# Antibody Fv variants against an archaeal TATA-box-binding protein

Target sequence: MRKGGIKIKKDATVTVQNIVASINLGGRVQLEETARSLPRSMYEPEQFPGLIHRMLDPKTVILIFTSGKLVCTGAKTEKDVFRSVNNLHSTLEEKNLMIYD

Starting Fv: VH: QVQLQHSGGGLEQPGGSLRISCAASGFTINSYIMSWVRQAPGKGLQWVSTIYTIINTGHYADSVRGRFTVSRDTSKNMVYLQMNSLRVEDTALYYCVKALLGFDFWGQGTLVTVSS VL: DIQMTQSPATLSVSPGETVTLSCRASQSIDNDLAWYRHKAGQAPMILVSGASSRESGAPARFSGSGYGTEFTLTITSLQSEDFAVYYCLQSYHEPPTFGQGTKVEVK

Structure prediction before any mutation:
């Protein structure tokens, strides 16, 4: 059953195609070093001020800004948004790419 | 039912310009990454460009950088490839591709021929 | 750029056979490898992503494996629609690069 109490035929199917989420990591990110350290990453600040990272599992695209703001797109479930963000954040910490002040 | 409809192909002379287009239906292009991949006659597949549609930012193969521009019109759900300073080696079947990580769904392609 | 090398270049086989196609990357791409079938006159079709994950719509007879630099695609019980050219693609490093293709043809 979807939110709002709407009744749907038993055999109806709803598929979420894409979720766009904004997240704050609570620390700054070293974007140039991140682009050199992570696969599937592009950082061309003349074109776009954030780093574009493509995550293989879950299949998502994450925009990473120096401020620690993330934009996660391409996830089909909220659970996959959290998995993507947590996986990325763990990787950034393991590689010492976060700055906390 | 995802569909990618091509248009705008044809014959050009070296140094000329051509714009090819891709109309998407069954999904919103702003929710995905869109790419162009080409196949020259008798050759394999070659990535040409990618547009990160949500931020309207293009990324290009070295062989086309500076000559080709990828763009989109989210209101019409369209992707474009503007090809300037065309060369004979740009002759190919150009595919529009719905992408996220890999190239998930491909259009049928449009032929671009560059010859004098 | 990462070079992707496919082997064999051409494979002549009969329907119903099992075949294995190979793809080698010039440096590690972890498991960021996809396989495509390209039948004449049609758009390419994704079969496998992440080296081993069969995509929705791809027949169960396709399976992929590999990690690092060596990858394979296995097609069990080859069907008539499987006579086509197969490509591998890496997207681990920019730019994305394809292998040169393996043509699977009827004997």
């Amino acid at each position: 059953m979807r939110k709002g109490g709407i009744k749907i035929k038993k055999d109806a199917t709803v598929t979420v195609q894409n979720i766009v989420a904004s997240i704050n990591l609570g620390g700054r990110v070293q974007l140039e070093e991140t682009a050199r350290s992570l696969p599937r990453s592009m950082y061309e600040p003349e074109q776009f001020p954030g780093l574009i990272h493509r995550m293989l599992d879950p299949k998502t695209v994450i925009l990473i800004f120096t401020s620690g703001k993330l934009v996660c797109t391409g996830a089909k479930t909220e659970k996959d948004v959290f998995r993507s963000v947590n996986n990325l954040h763990s990787t950034l910490e393991e590689k010492n790419l976060m700055i906390y002040d | 039912q995802v569909q990618l409809q091509h248009s705008g192909g044809g014959l050009e002379q070296p140094g000329g310009s051509l714009r090819i287009s891709c109309a998407a239906s069954g999904f919103t292009i702003n929710s995905y990454i869109m790419s162009w991949v080409r196949q020259a006659p008798g050759k394999g597949l070659q990535w040409v460009s990618t547009i990160y549609t949500i931020i309207n930012t293009g990324h290009y193969a070295d062989s086309v950088r500076g000559r080709f521009t990828v763009s989109r019109d989210t209101s019409k759900n369209m992707v474009y490839l503007q090809m300037n300073s065309l060369r004979v080696e740009d002759t190919a079947l150009y595919y529009c591709v719905k992408a996220l990580l890999g190239f998930d769904f491909w259009g049928q392609g449009t032929l671009v021929t560059v010859s004098s | 750029d990462i070079q992707m090398t496919q082997s064999p270049a051409t494979l002549s086989v009969s329907p119903g056979e099992t075949v294995t196609l190979s793809c080698r990357a010039s440096q590690s791409i972890d498991n960021d490898l996809a396989w495509y079938r390209h039948k004449a006159g049609q758009a390419p079709m994704i079969l496998v992503s992440g080296a081993s994950s069969r995509e929705s719509g791809a027949p169960a007879r396709f399976s992929g494996s590999g990690y690092g630099t060596e990858f394979t695609l296995t097609i069990t019980s080859l069907q008539s629609e499987d006579f086509a050219v197969y490509y591998c693609l890496q997207s681990y490093h920019e730019p994305p690069t394809f292998g040169q293709g393996t043509k699977v043809e009827v004997k």

The site on this archaeal TATA-box-binding protein combines a hydrophobic patch (Met42, Phe48, Ile52, Val61, Leu63) with the basic residues Arg40, Arg54, Lys59 and Lys76. Heavy-chain CDR-H2 covers the patch, while light-chain Asp32, Glu94 and Glu55 form salt bridges with target Arg40, Arg54 and Lys59, respectively. Numbering is sequential along each chain.

All structures and outcomes are computed predictions, with no laboratory measurement behind them.

## 1. Heavy-chain Phe103Glu

Heavy-chain Phe103, in CDR-H3, has no steady target contact. If Phe103Glu is applied to the starting design, binding is predicted to go up, making this the running best.

The glutamate has no steady contact either. Heavy-chain Tyr52 gains packing and a hydrogen bond with target Arg54, while heavy-chain Leu100 and Leu101 stop packing against target Lys59. Negative charge may suit this basic site.

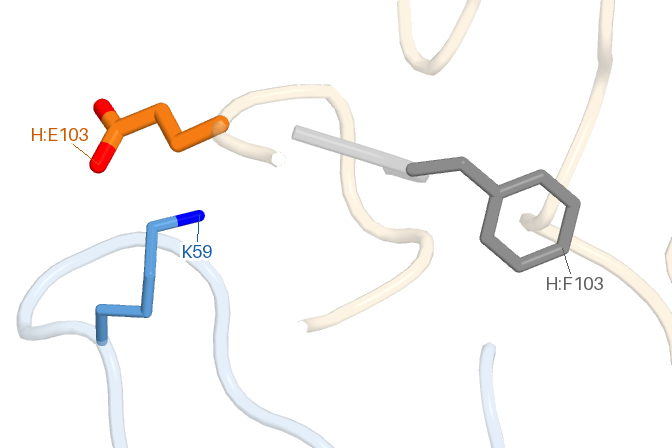
Heavy-chain Phe103Glu near target Lys59, with the old binder overlaid on the new pose (old side chain gray, new orange, target blue). Here and below, any dashes link polar atoms that lie close in one sampled model; some don't hold up in repeat predictions, and the text doesn't count them.

## 2. Heavy-chain Gly58Thr, light-chain Glu94Arg

Heavy-chain Gly58 grazes target Gln47, and light-chain Glu94, in CDR-L3, pairs with target Arg54. Predicted binding after both changes: reduced. Neither is kept.

The threonine's backbone hydrogen-bonds to target Gln47. The arginine rests on target Met42, the salt bridge is gone, and heavy-chain Tyr52 loses target Arg54 and Val61. Charge reversal is the likelier cause, though it is not isolated.

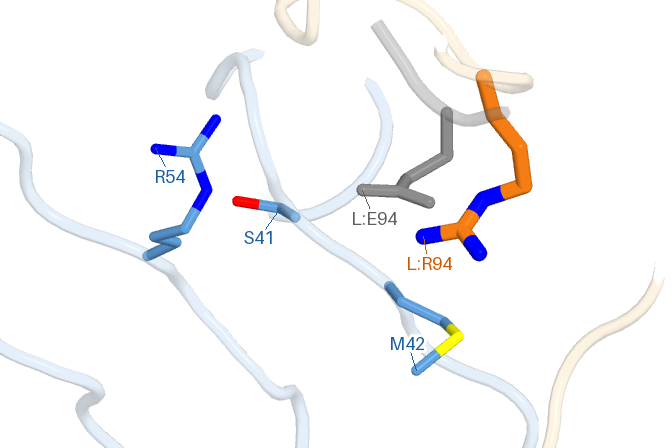
Light-chain Glu94Arg with target Ser41, Met42 and Arg54.

## 3. Heavy-chain Thr28Asn and Leu101Thr, light-chain Glu94Arg

Heavy-chain Thr28 brushes target Gln17, heavy-chain Leu101 brushes target Leu56 and Lys59, and light-chain Glu94 holds its salt bridge. Following these changes, the modelled complex is far less stable, and the mutant is dropped.

No reliable pose emerges, so contacts cannot explain the result. Glu94Arg is common to this mutant and the previous one.

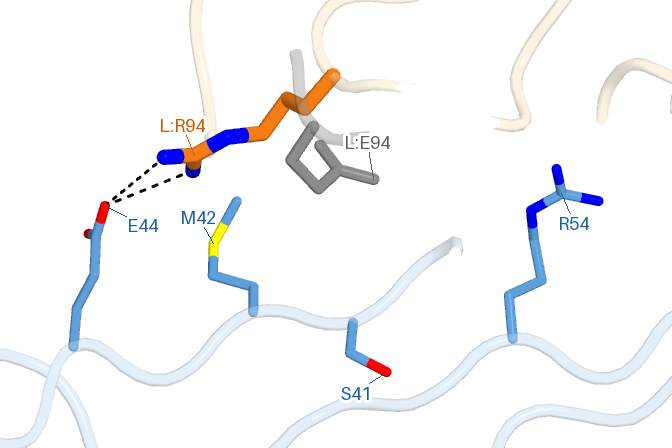
Light-chain Glu94Arg with target Ser41, Met42, Glu44 and Arg54.

## 4. Heavy-chain Thr28Asn and Thr57Val

Heavy-chain Thr28 lies lightly against target Gln17, and heavy-chain Thr57 against target Phe48 and Ile52. The two changes, when placed in the running best, favorably shift predicted binding. Both are carried forward.

The asparagine finds no steady partner, while the valine packs against target Gln47 and Phe48. Swapping a hydroxyl for a methyl plausibly suits the hydrophobic patch, although neither change is tested alone.

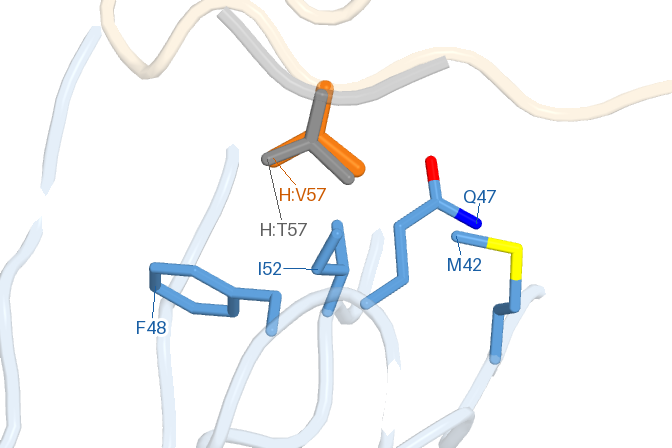
Heavy-chain Thr57Val with target Met42, Gln47, Phe48 and Ile52.

## 5. Heavy-chain Tyr32Val, Gly58Thr and Leu101Thr

Heavy-chain Tyr32, Gly58 and Leu101 only skim target Lys76, Gln47 and Lys59, respectively. If all three changes are applied, binding is expected to rise. This mutant becomes the running best.

In the heavy chain, Val32 has no steady contact, Thr101 still skims target Lys59, and the Thr58 backbone hydrogen-bonds to target Gln47. Val57 reaches target Ile52, though Ile54 loses target Thr73. Target Lys59 gains a hydrogen bond from the heavy-chain Leu100 backbone and packing from heavy-chain Glu103. Both loops may sit better, but the credit cannot be divided.

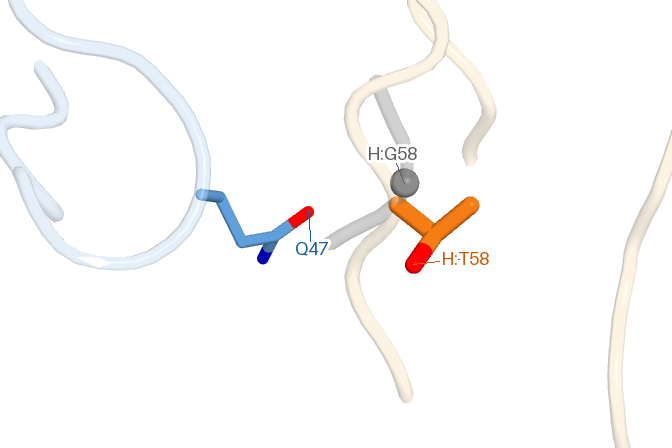
Heavy-chain Gly58Thr with target Gln47.

## 6. Heavy-chain Gly102Ala, light-chain Ser53Thr and Glu94Arg

Heavy-chain Gly102 grazes target Lys59, light-chain Ser53 has no steady contact, and light-chain Glu94 pairs with target Arg54. Computed binding after these changes: sharply reduced. None is kept.

The threonine remains unengaged, and the arginine bridges to target Glu44 instead. The alanine packs against target Lys59 and bonds to it through the backbone, while heavy-chain Leu100 loses its bond. The new contacts apparently do not make up for the old.

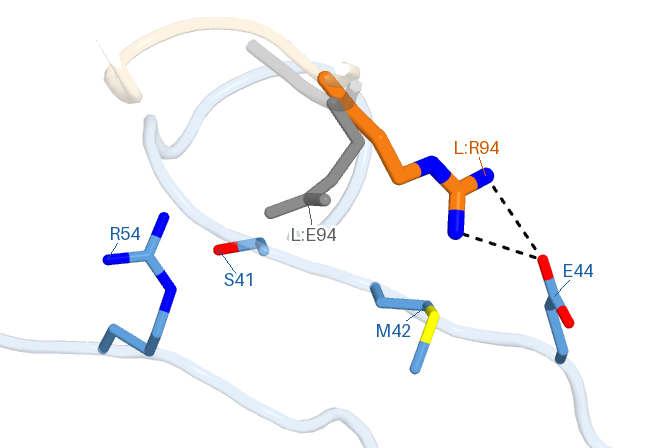
Light-chain Glu94Arg with target Ser41, Met42, Glu44 and Arg54.

## 7. Light-chain Ser91Leu

The backbone of light-chain Ser91 hydrogen-bonds to target Arg54. Following Ser91Leu, the complex is predicted to be less stable, so serine stays.

Leucine keeps that bond and adds packing, but heavy-chain Val57 loses target Gln47 and heavy-chain Leu100 loses its bond to target Lys59. The extra bulk may nudge the Fv out of position.

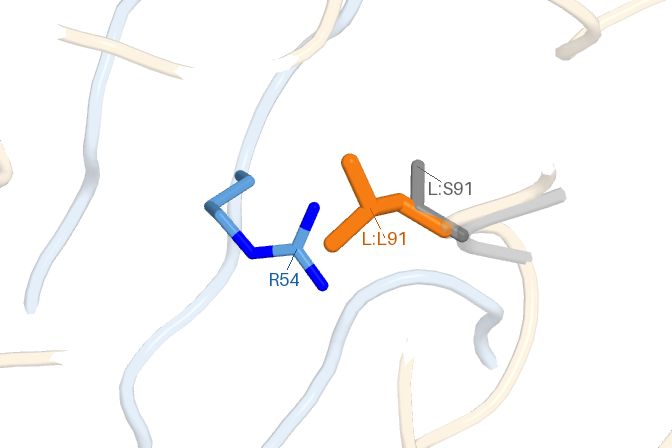
Light-chain Ser91Leu with target Arg54.

## 8. Heavy-chain Thr58Ile and Glu103Tyr, light-chain Glu94Ile

Heavy-chain Thr58 bonds to target Gln47. Heavy-chain Glu103 now packs against target Lys59 and forms a salt bridge with target Lys76, while light-chain Glu94 pairs with target Arg54. These changes, placed in the running best, shift predicted binding very unfavorably and are discarded.

The pose is too uncertain to read. Removing two acids that face basic residues is a plausible cause.

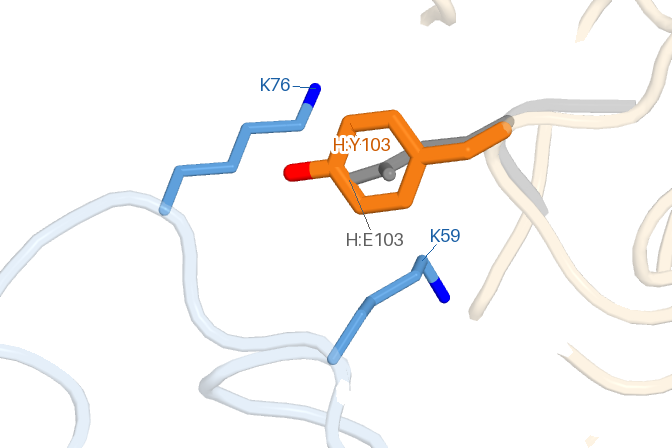
Heavy-chain Glu103Tyr with target Lys59 and Lys76.

## 9. Heavy-chain Gly102Ala, light-chain Glu94Arg

Heavy-chain Gly102 sits at the edge of target Lys59, and light-chain Glu94 pairs with target Arg54. If both changes are applied, binding is predicted to fall steeply. The running best stands.

As in mutant 6, the arginine turns to target Glu44 and the alanine takes over the bond to target Lys59. Light-chain Ser53Thr is therefore not needed for the loss.

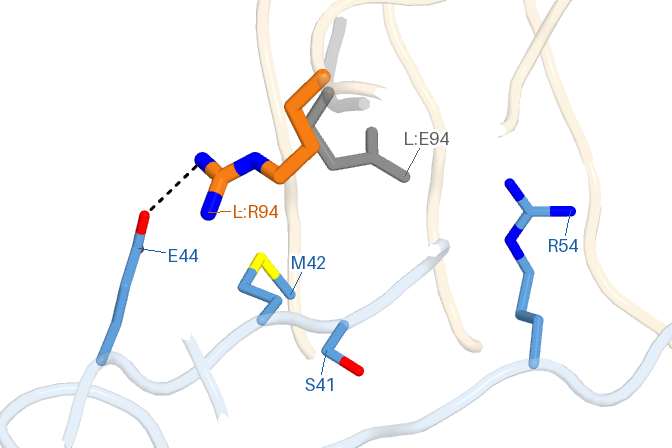
Light-chain Glu94Arg with target Ser41, Met42, Glu44 and Arg54.

## 10. Heavy-chain Gly102Ala

Heavy-chain Gly102 has only its slight contact with target Lys59. Predicted binding after Gly102Ala alone: greatly reduced. Glycine stays.

The alanine backbone bonds to target Lys59, and heavy-chain Leu100 again loses its bond. One methyl group is enough, suggesting that CDR-H3 needs glycine's small size or backbone freedom. Mutants 6 and 9 thus say little about light-chain Glu94Arg.

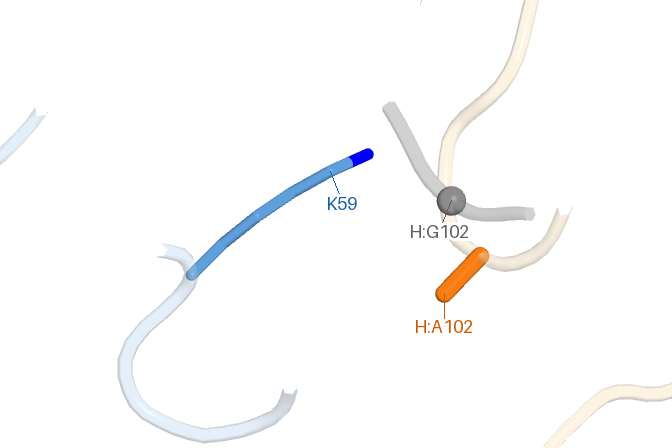
Heavy-chain Gly102Ala with target Lys59.

## 11. Heavy-chain Tyr52Arg

Heavy-chain Tyr52 packs against target Met42, Ile52, Arg54 and Val61, and hydrogen-bonds to that arginine. Following Tyr52Arg, the modelled complex is much less stable, so tyrosine stays.

No dependable pose is found. The change probably strips a central ring from the hydrophobic patch while placing positive charge beside target Arg54.

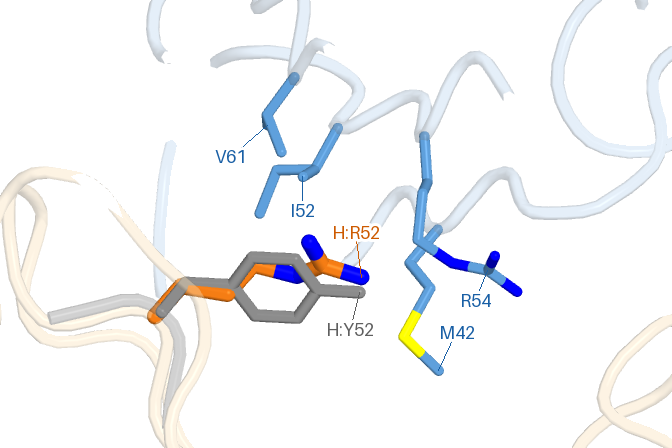
Heavy-chain Tyr52Arg with target Met42, Ile52, Arg54 and Val61.

## 12. Heavy-chain His59Gln

Heavy-chain His59 rests on target Met42. His59Gln, when placed in the running best, leaves predicted binding about where it was and is not adopted.

Glutamine makes the same contact, so the ring seems dispensable.

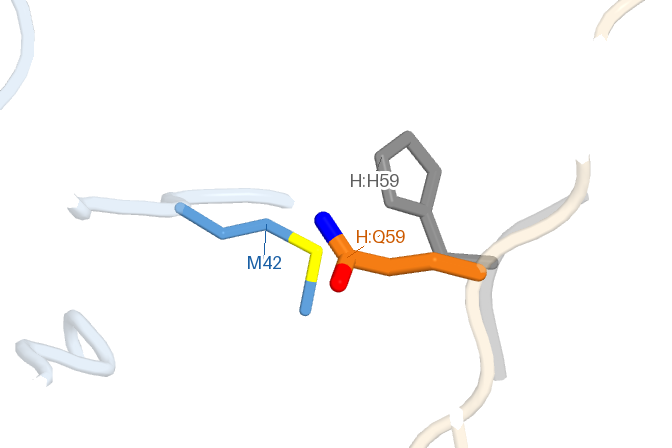
Heavy-chain His59Gln with target Met42.

## 13. Heavy-chain Gly102Tyr

Heavy-chain Gly102 just reaches target Lys59. If Gly102Tyr is applied, binding is expected to drop sharply, and the change is set aside.

Tyrosine packs against target Leu56 and bonds to target Lys59 through its backbone, but heavy-chain Leu100 loses its bond and heavy-chain Glu103 its packing on that lysine. Like alanine, it seems to disturb the loop's fit.

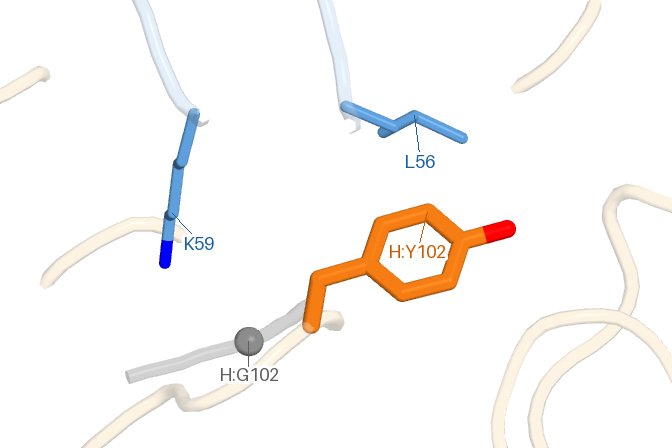
Heavy-chain Gly102Tyr with target Leu56 and Lys59.

## 14. Heavy-chain Thr58His

The backbone of heavy-chain Thr58 bonds to target Gln47. Modelled binding after Thr58His: reduced. Threonine stays.

Histidine keeps the bond, so the contacts leave this loss unexplained.

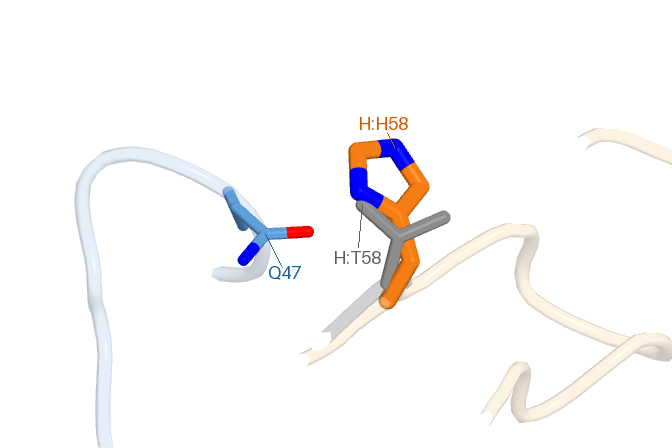
Heavy-chain Thr58His with target Gln47.

## 15. Heavy-chain Phe27Leu and Glu103Asn, light-chain Glu94Leu

Heavy-chain Phe27 brushes target Gln17, heavy-chain Glu103 engages target Lys59 and Lys76, and light-chain Glu94 pairs with target Arg54. Following these changes, the complex is predicted to be far less stable. None is kept.

There is no trustworthy pose. As in mutant 8, both acids are gone, which again points to charge without isolating it.

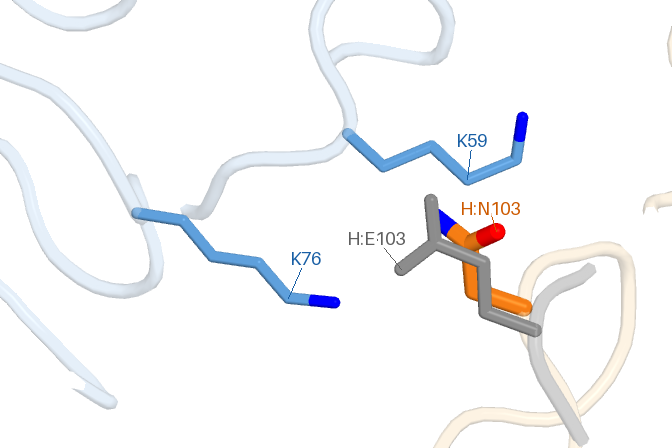
Heavy-chain Glu103Asn with target Lys59 and Lys76.

## 16. Heavy-chain Gly102Ala, light-chain Ser91Leu and Glu94Arg

Heavy-chain Gly102 grazes target Lys59, while light-chain Ser91 and Glu94 both hold target Arg54. Placed in the running best, the three changes shift predicted binding strongly downward and are discarded.

The arginine bridges to target Glu44. Target Arg54 loses its salt bridge and its hydrogen bonds to light-chain position 91 and heavy-chain Tyr52, and target Lys59 loses its bond to heavy-chain Leu100. Both basic anchors appear loosened.

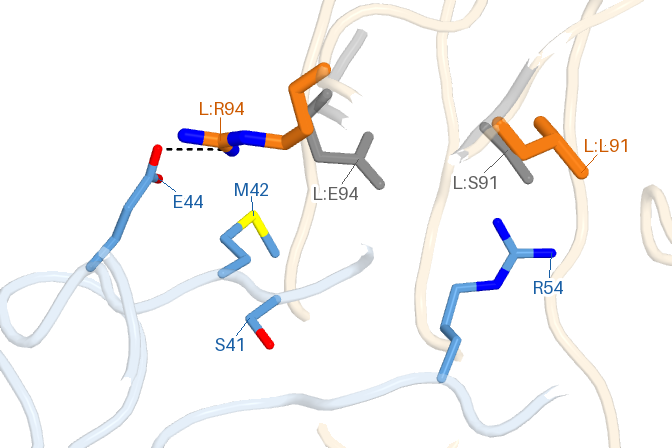
Light-chain Glu94Arg and Ser91Leu with target Ser41, Met42, Glu44 and Arg54.

## What the target wants

Mutant 5 is the overall best, with a confidently modelled interface and predicted binding far above the start. It carries heavy-chain Thr28Asn, Tyr32Val, Thr57Val, Gly58Thr, Leu101Thr and Phe103Glu, with the light chain unchanged.

Final Fv: VH: QVQLQHSGGGLEQPGGSLRISCAASGFNINSVIMSWVRQAPGKGLQWVSTIYTIINVTHYADSVRGRFTVSRDTSKNMVYLQMNSLRVEDTALYYCVKALTGEDFWGQGTLVTVSS VL: DIQMTQSPATLSVSPGETVTLSCRASQSIDNDLAWYRHKAGQAPMILVSGASSRESGAPARFSGSGYGTEFTLTITSLQSEDFAVYYCLQSYHEPPTFGQGTKVEVK

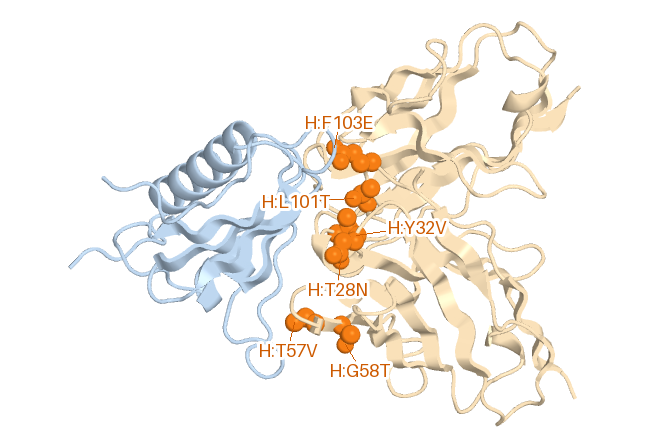
The final complex, with the target pale blue, the binder pale orange and side chains that differ from the start as orange spheres.

The predictions favor nonpolar cover for the hydrophobic patch: the ring of heavy-chain Tyr52, flanked by heavy-chain Ile33, Ile55 and Val57. Heavy-chain position 58 does better with threonine than histidine, while position 59 accepts histidine or glutamine.

They also favor acids opposite the basic residues: light-chain Asp32 at target Arg40, light-chain Glu94 at target Arg54, and heavy-chain Glu103 at target Lys59 and Lys76. Every mutant replacing light-chain Glu94 fares worse, though that change is never tested alone.

The predictions argue against positive charge near target Arg54, a side chain at heavy-chain Gly102, and bulk at light-chain Ser91. Larger residues at those last two positions can add local contacts, yet they cost the hydrogen bond between heavy-chain Leu100 and target Lys59.